Target, a bacterial DUF1801 domain-containing protein: MMPNAFASIDEYLAAVADPRQRATLEKLRRTIKSTVPHAEECFSYGMPAFRVGKPLVAFAAARRHCALYPMSGRIIAELADELSKFDTSKGTIRFQPERPPSAALLRRIIRARLAEIESATSKKSAKGKSVKKKCAKAKTANGKSVKKKTAKNK

Starting minibinder, 83 residues: NKEREERVREVYEEAKKKVKDPKDQKLLLRLLLRMVERGLAYDPKTLLKAYRDYKKIKKGEISYEDIDEDEPNFLGDMMKDLQ

Predicted structure:
């Protein structure tokens, strides 16, 4: 018997028993989609999530609250003043479904994370050039064949 | 909830097949229960991934901060009370 692996965020949300959590997270999902239309829906460690190559944001209907995961420890610290009324930790914003982050705050979080992804992609590309030289000398251990083996996934 | 308990048991038993050490099997169960509490979509593959990443962190092969580049930092929050 297959354990419940949700095939989609639709299936996940349909399984959320609390209708207030479900409605609030459906609205949050719509805000993410409208902010980054090309983001792909996925699951990250079992969290319904969005990605743009890398994890963008995720969310969940926890037992006693809703959770938003900016996928970044820096963003929560950067927005500490705006998040002061929320229960937060390094990578988690917890809220009751009746008092979610505003759409404006959500968009700020999403855009900040997108900028991190874009910046990390640029650094990875430059670092990949350096690593490629390092990898190339490791890969040429048996002669002259120089192979560019920088995997695009790191 | 009886349905939830049955699902949890099924997921644990399937994932346990890949982990022979009794201490690690206990860790696997504790991790699974934490995933349930947080409302995560749990399945054997996801549970085993979280378990393996936790083990790498405990060995010092990666840190919670290292997974920020390619993985969410929430793993540190989820795992911090586990042995």
């Amino acid at each position: 018997m297959m354990p419940n692996a949700f095939a989609s965020i639709d299936e996940y949300l349909a399984a959320v028993a609390d209708p207030r959590q479900r409605a609030t997270l459906e609205k949050l999902r719509r805000t993410i989609k409208s902010t980054v239309p090309h983001a792909e829906e996925c699951f990250s460690y079992g969290m319904p999530a969005f990605r743009v190559g890398k994890p963008l944001v995720a969310f969940a209907a926890a037992r006693r609250h809703c959770a938003l995961y900016p996928m970044s420890g820096r963003i929560i610290a950067e927005l500490a003043d705006e998040l002061s009324k929320f229960d937060t930790s390094k990578g988690t914003i917890r809220f009751q479904p009746e008092r979610p982050p505003s759409a404006a705050l959500l968009r700020r979080i999403i855009r900040a994370r997108l900028a991190e992804i874009e910046s990390a992609t640029s650094k990875k590309s430059a670092k990949g050039k350096s690593v490629k030289k390092k990898c190339a000398k490791a890969k040429t251990a048996n002669g002259k064949s120089v192979k560019k083996k920088t995997a695009k996934n790191k | 909830n009886k349905e939830r308990e049955e699902r949890v048991r099924e997921v644990y038993e399937e994932a346990k097949k890949k982990v022979k050490d009794p201490k690690d099997q206990k860790l696997l169960l504790r991790l699974l229960l934490r995933m349930v509490e947080r409302g995560l979509a749990y399945d054997p593959k996801t549970l085993l991934k979280a378990y393996r990443d936790y083990k790498k962190i405990k060995k010092g092969e990666i840190s919670y901060e290292d997974i920020d580049e390619d993985e969410p930092n929430f793993l540190g929050d989820m795992m911090k009370d586990l042995q």

The site combines target loops with nearby strands and a helix. Target Tyr45 lies against binder helices 3 and 4, while the binder loop after helix 2 meets target Phe6, Tyr12, Phe43, Gly46 and Met47. Binder Glu37 pairs with target Arg63 and Arg64, and binder Asp77 hydrogen-bonds to target Ser89, Gly91 and Thr92. All structures and effects on binding are computed estimates, not measurements. Each variant is made from and compared with the template, the best design so far.

T46I changes binder Thr46 in helix 3, which rests against target Tyr45. The binder with T46I is predicted to be a far weaker hit than the template. No reliable binding geometry emerges, so contacts cannot explain the loss, though the added bulk or missing hydroxyl may matter.

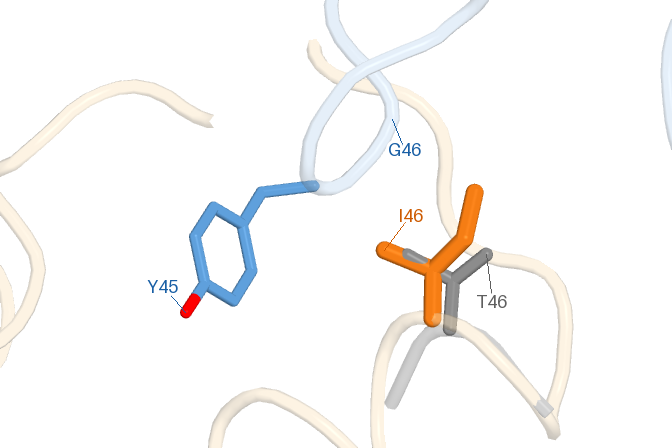
T46I overlaid on the template pose near target Tyr45 and Gly46, with the old side chain gray, the new one orange and target residues blue. Only one of the repeated predictions is pictured each time, with dashes for its possible hydrogen bonds; the text follows the consensus of the predictions, so the two can differ.

D68Y replaces binder Asp68, a loop residue without a lasting target contact. Carrying it, the binder is essentially unchanged in predicted binding. The tyrosine only grazes target Met71, probably burying too little surface to matter.

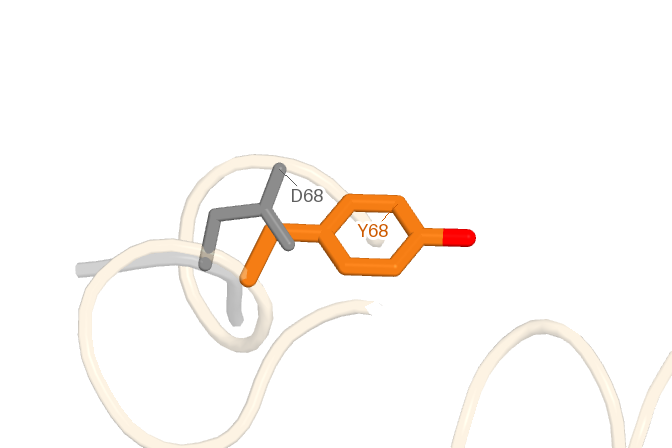
D68Y, with no target residue close enough to be drawn.

D43W alters binder Asp43, which precedes helix 3 and brushes target Ala5. The edit is expected to weaken binding greatly. The variant cannot be placed with confidence; possibly the large indole does not fit where this loop approaches the target.

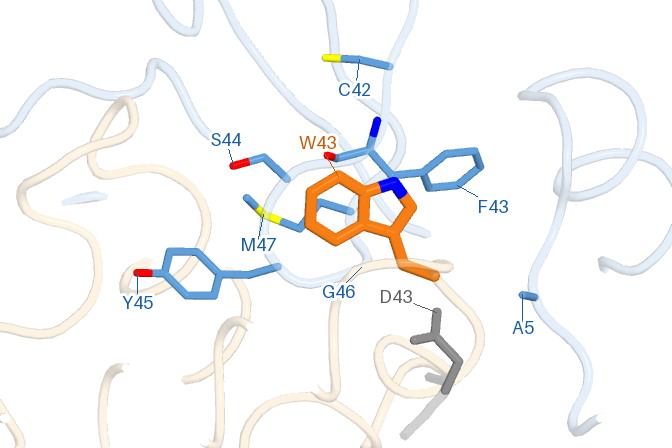
D43W overlaid on the template pose near target Ala5, Phe43 and Tyr45.

E37Y/F74M replaces binder Glu37 in helix 2, salt-bridged to target Arg63 and Arg64, and binder Phe74 in helix 4, which contacts target Tyr45, Met47 and Tyr69. The predicted binding outlook is strongly negative. The pose is uncertain, and losing the charge, the helix 4 ring or both could be responsible.

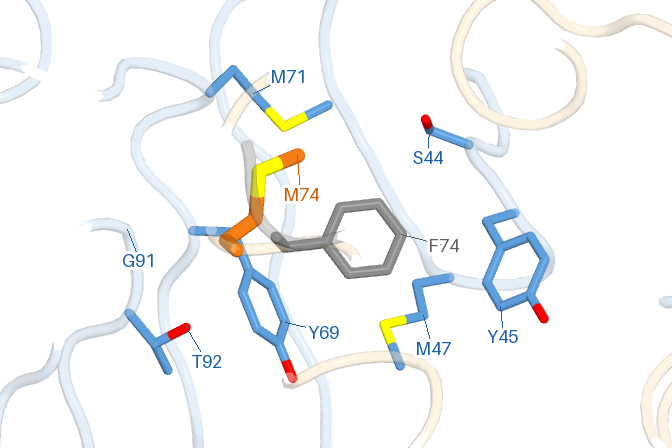
F74M among target Tyr45, Met47 and Tyr69.

E71D/N73F edits binder helix 4, where Glu71 leans on target Tyr45 and Asn73 skims target Gly73 and Lys90. This variant is modelled as a weaker hit than the template. Without a dependable pose, neither the shorter acid nor the added ring can be singled out.

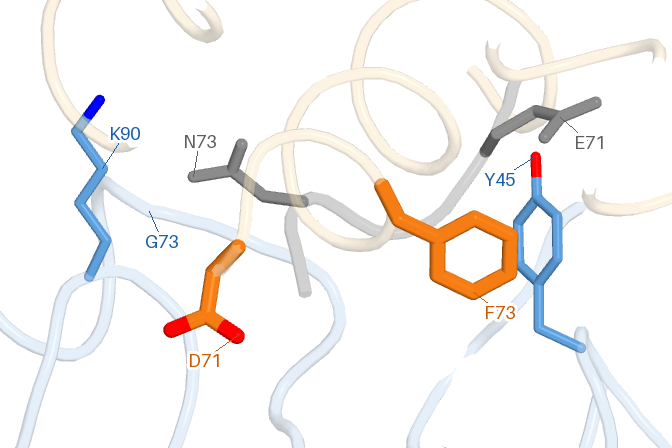
E71D/N73F overlaid on the template pose near target Tyr45, Gly73 and Lys90.

R38N changes binder Arg38 at the end of helix 2, in light contact with target Ala60, Ala61, Ala62 and Tyr69. Carrying it, the binder is improved in predicted binding and becomes the template. Asn38 keeps those light contacts and adds target His65. Elsewhere, binder Pro44 gains target Met2, and binder Asp70 loses its salt bridge to target Lys54. A compact, neutral residue may sit more easily near the positive target Arg63 and Arg64.

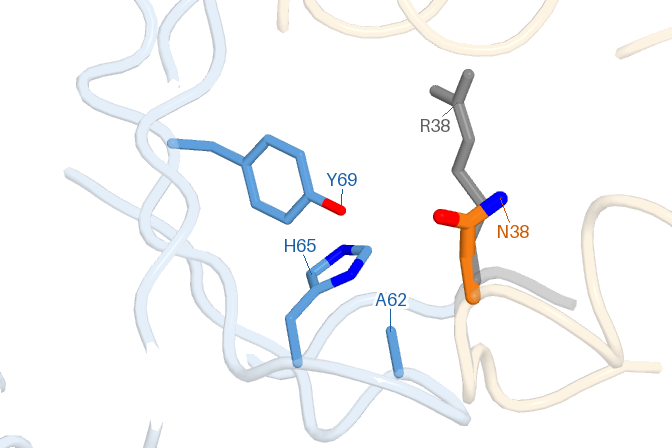
R38N beside target Ala62, His65 and Tyr69.

A41G removes the methyl of binder loop residue Ala41, which nestles against target Phe6, Phe43 and Gly46. The edit is expected to leave binding about as is, and is not kept. The packing disappears but the backbone hydrogen bond to target Gly46 survives, suggesting that the main chain matters more here.

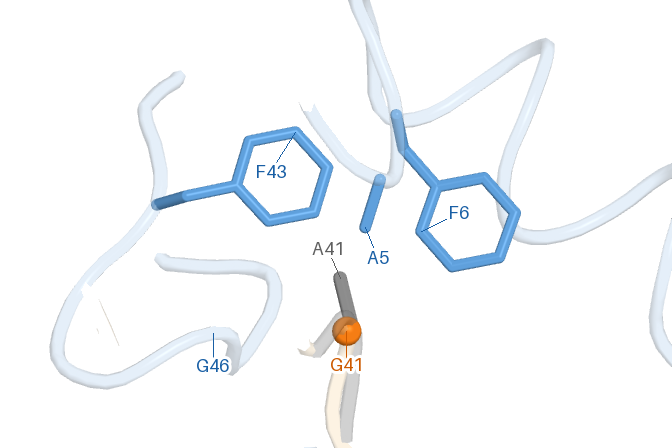
A41G beside target Phe6, Phe43 and Gly46.

A50V enlarges binder Ala50, which faces target Tyr45 from helix 3. The predicted binding outlook is positive, and the variant becomes the template. Val50 meets the same ring and probably covers it more fully. Binder Asp77 also trades its hydrogen bond with target Ser89 for packing.

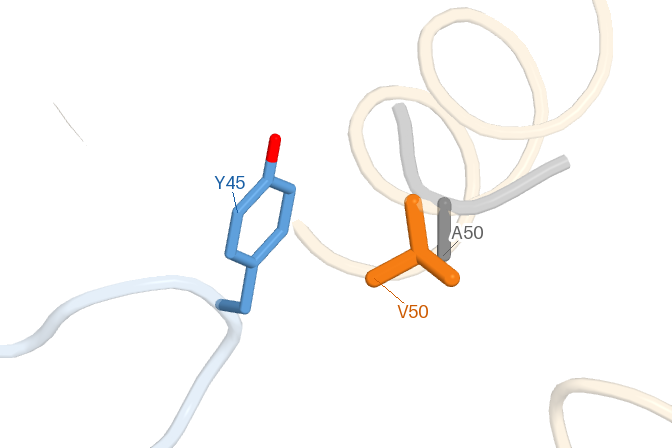
A50V against target Tyr45.

A41G is tried on this template too, again trimming the methyl that touches target Phe6 and Phe43. The variant is predicted to be a comparable hit and is set aside. The backbone bond to target Gly46 persists, and binder Tyr64 now reaches target Lys90; the methyl again seems dispensable.

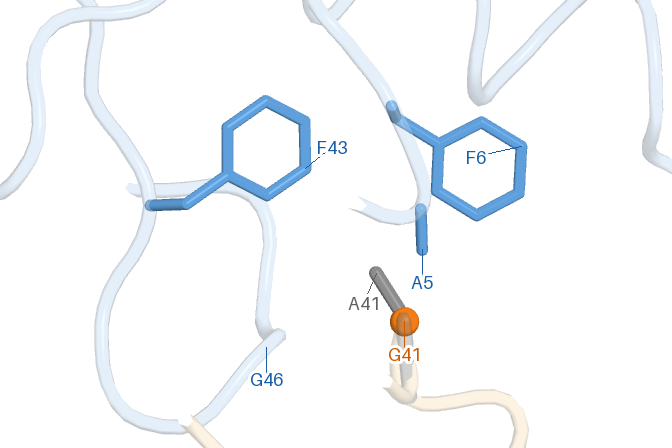
A41G near target Ala5, Phe6, Phe43 and Gly46.

E14K reverses the charge of binder Glu14 in helix 1, which has no stable target partner. Modelled binding is effectively unchanged. Lys14 finds no partner either, which likely explains the indifference, although binder Asn73 loses its packing against target Lys90.

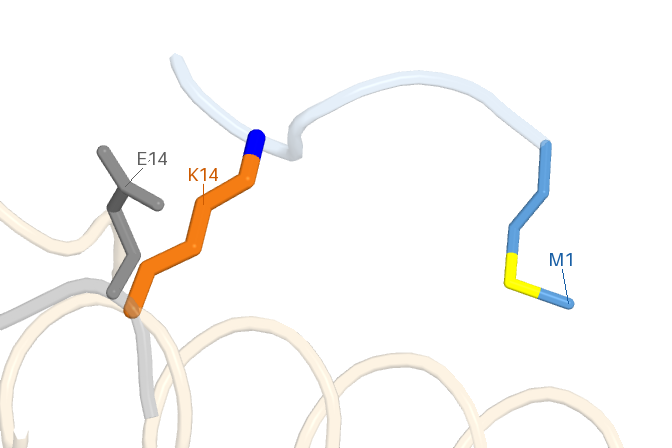
E14K near target Met1.

L40I/E71Y changes binder loop residue Leu40, lying on target Gly46 and Met47, and binder Glu71, which now hydrogen-bonds to target Ser44 besides touching Tyr45. The pair is expected to weaken binding. Both positions keep their packing partners, but the Ser44 bond is lost. Branching at position 40 or bulk at 71 may fit poorly; the effects are not separated.

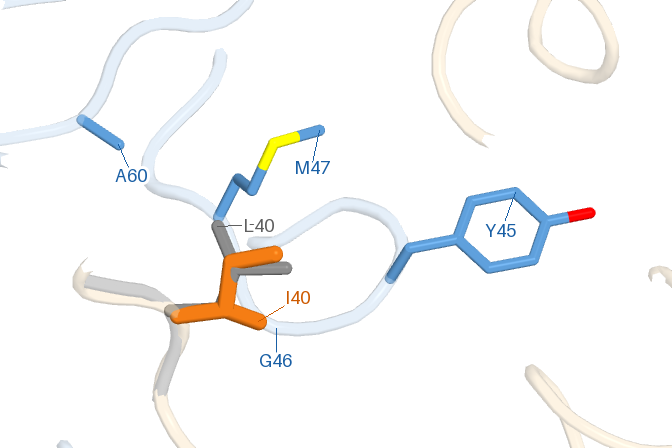
L40I beside target Gly46 and Met47.

D70G/F74I alters binder helix 4 at Asp70, which brushes target Ser44, Pro55 and Met71, and at Phe74, set against target Tyr45, Met47 and Tyr69. The computed binding outlook is neutral, so the template stands. Gly70 only grazes target Met71, while Ile74 exchanges target Tyr45 for Met71, which binder Pro72 releases. These shifts may offset one another.

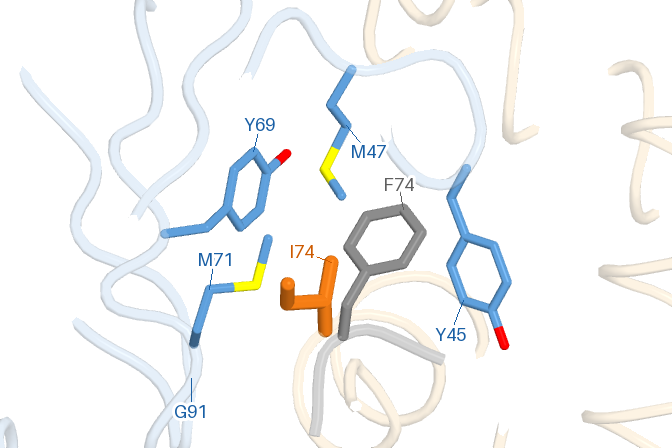
F74I among target Met47, Tyr69 and Met71.

E71V/G76L replaces binder Glu71, the partner of target Ser44 and Tyr45, and binder Gly76, a helix 4 residue with no regular target contact. The variant is predicted to be a stronger hit and becomes the template. Val71 keeps Tyr45 without the Ser44 bond, and Leu76 stays off the target. Binder Asp70 settles onto target Met71 and Ser72, while binder Pro72 and Phe74 lose target Met71 and Tyr45, respectively. Valine may suit the aromatic ring, or leucine may steady the helix relative to glycine, but neither edit is tested alone.

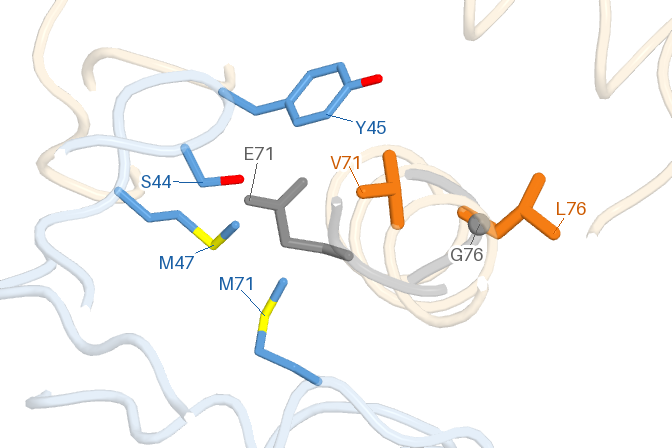
E71V/G76L with target Ser44, Tyr45, Met47 and Met71.

F74I alone replaces the binder ring now touching target Met47 and Tyr69. Carrying it, the binder is about unchanged in predicted binding, and Phe74 stays. Isoleucine retains both partners and adds target Met71 and Gly91, suggesting that this hydrophobic patch does not require an aromatic residue.

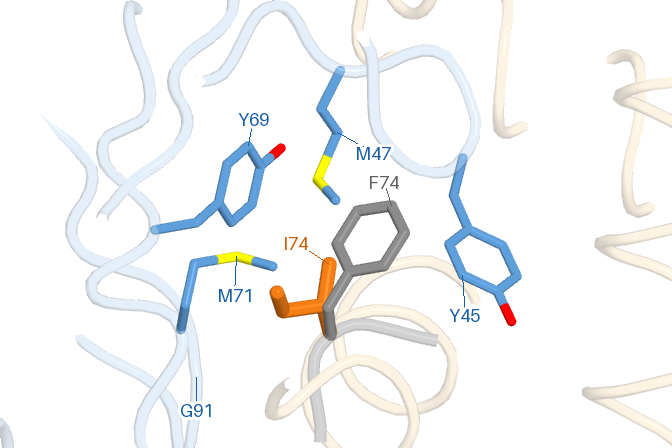
F74I among target Met47, Tyr69, Met71 and Gly91.

R34A truncates binder Arg34 in helix 2, which makes no persistent target contact. It is expected to leave binding much as it is. Ala34 also stays clear of the target, the likely reason. Binder Phe74 regains target Tyr45, while binder Asp43 loses its packing with target Asn4.

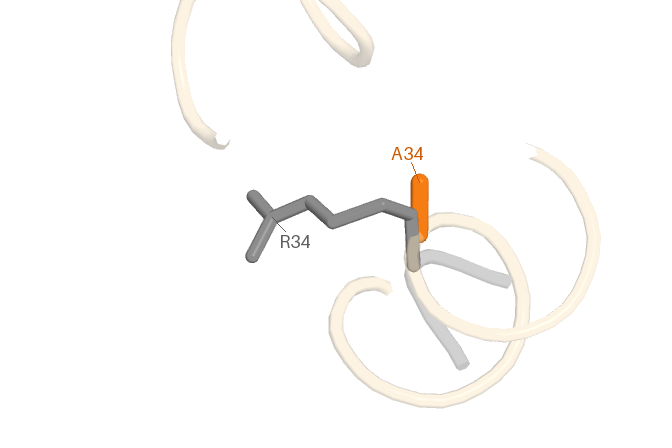
R34A, with no target residue near enough to be drawn.

G39F/D77N changes binder loop residue Gly39, whose backbone hydrogen-bonds to target Tyr12, and binder Asp77 in helix 4, bonded to target Gly91 and Thr92. The predicted binding outlook is strongly negative. Phe39 keeps the backbone bond and presses against target Tyr12, Ala15, Val16 and Ala61, but the pose shifts, binder Glu37 loses target Arg63, and Asn77 makes only glancing contacts. The ring may displace the binder, or the amide may be a poor substitute for a carboxylate accepting backbone hydrogen bonds.

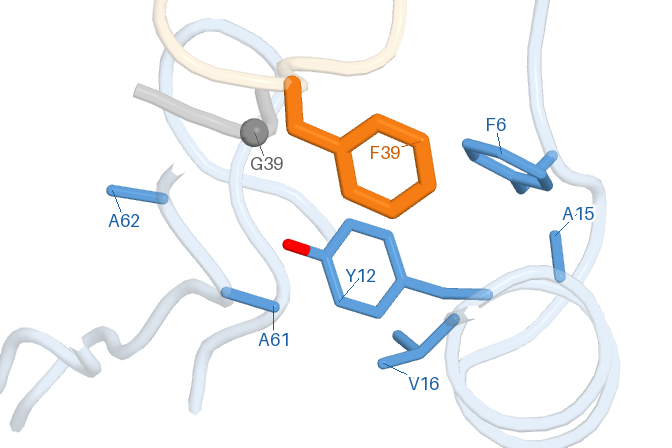
G39F among target Tyr12, Ala15, Val16 and Ala61.

A41D puts an acid at binder Ala41, next to target Phe6, Phe43 and Gly46. The variant is modelled as a weaker hit than the template. Asp41 keeps these contacts, adds target Ala5 and hydrogen-bonds to the target Phe6 backbone, while binder Arg7 and Glu10 reach target Pro3. The cost of burying a charge beside two aromatic rings probably outweighs these gains.

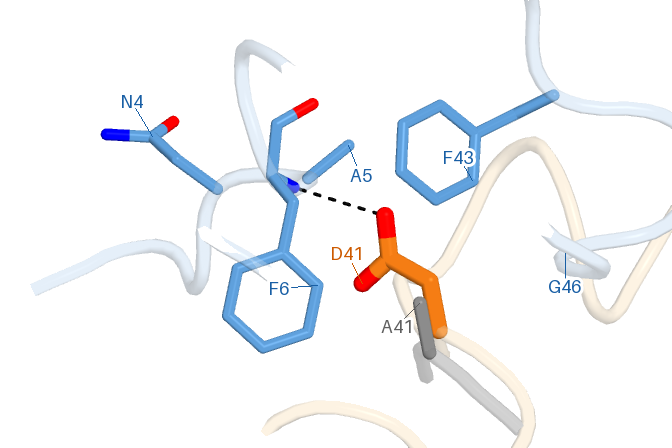
A41D beside target Ala5, Phe6, Phe43 and Gly46.

The best design carries R38N/A50V/E71V/G76L, has a confidently modelled interface and is predicted to bind far better than the starting design.

Final sequence: NKEREERVREVYEEAKKKVKDPKDQKLLLRLLLRMVENGLAYDPKTLLKVYRDYKKIKKGEISYEDIDEDVPNFLLDMMKDLQ

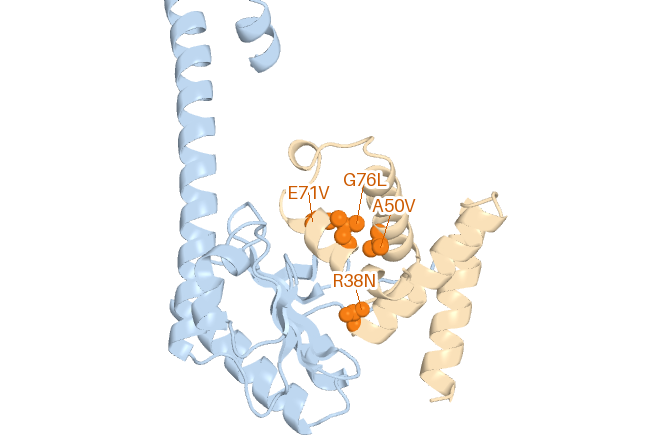
The final complex, with the target pale blue, the binder pale orange and side chains differing from the start as orange spheres.

The predictions favor a binder that surrounds target Tyr45, using Thr46, Lys49, Val50, Val71 and Leu75 for packing and Asp53 for a hydrogen bond. Valine is preferred to alanine at 50, whereas Val71 is supported only together with Leu76. Binder position 74 accepts phenylalanine or isoleucine against target Met47 and Tyr69. The favored binder loop keeps Gly39 and Leu40, with alanine or glycine at 41 making the backbone bond to target Gly46. Polar anchors complete the interface: binder Glu37 on target Arg63, with the small, neutral Asn38 next to it in the binder, and binder Asp77 on target Gly91 and Thr92.

The predictions disfavor isoleucine at binder position 46, tryptophan at 43 and aspartate at 41, along with E71D/N73F, L40I/E71Y and the paired edits that remove either acidic anchor. Edits at the outlying binder positions 14, 34 and 68 make little difference, and extra contacts appear not to pay when they bury a charge or come at the expense of the anchors.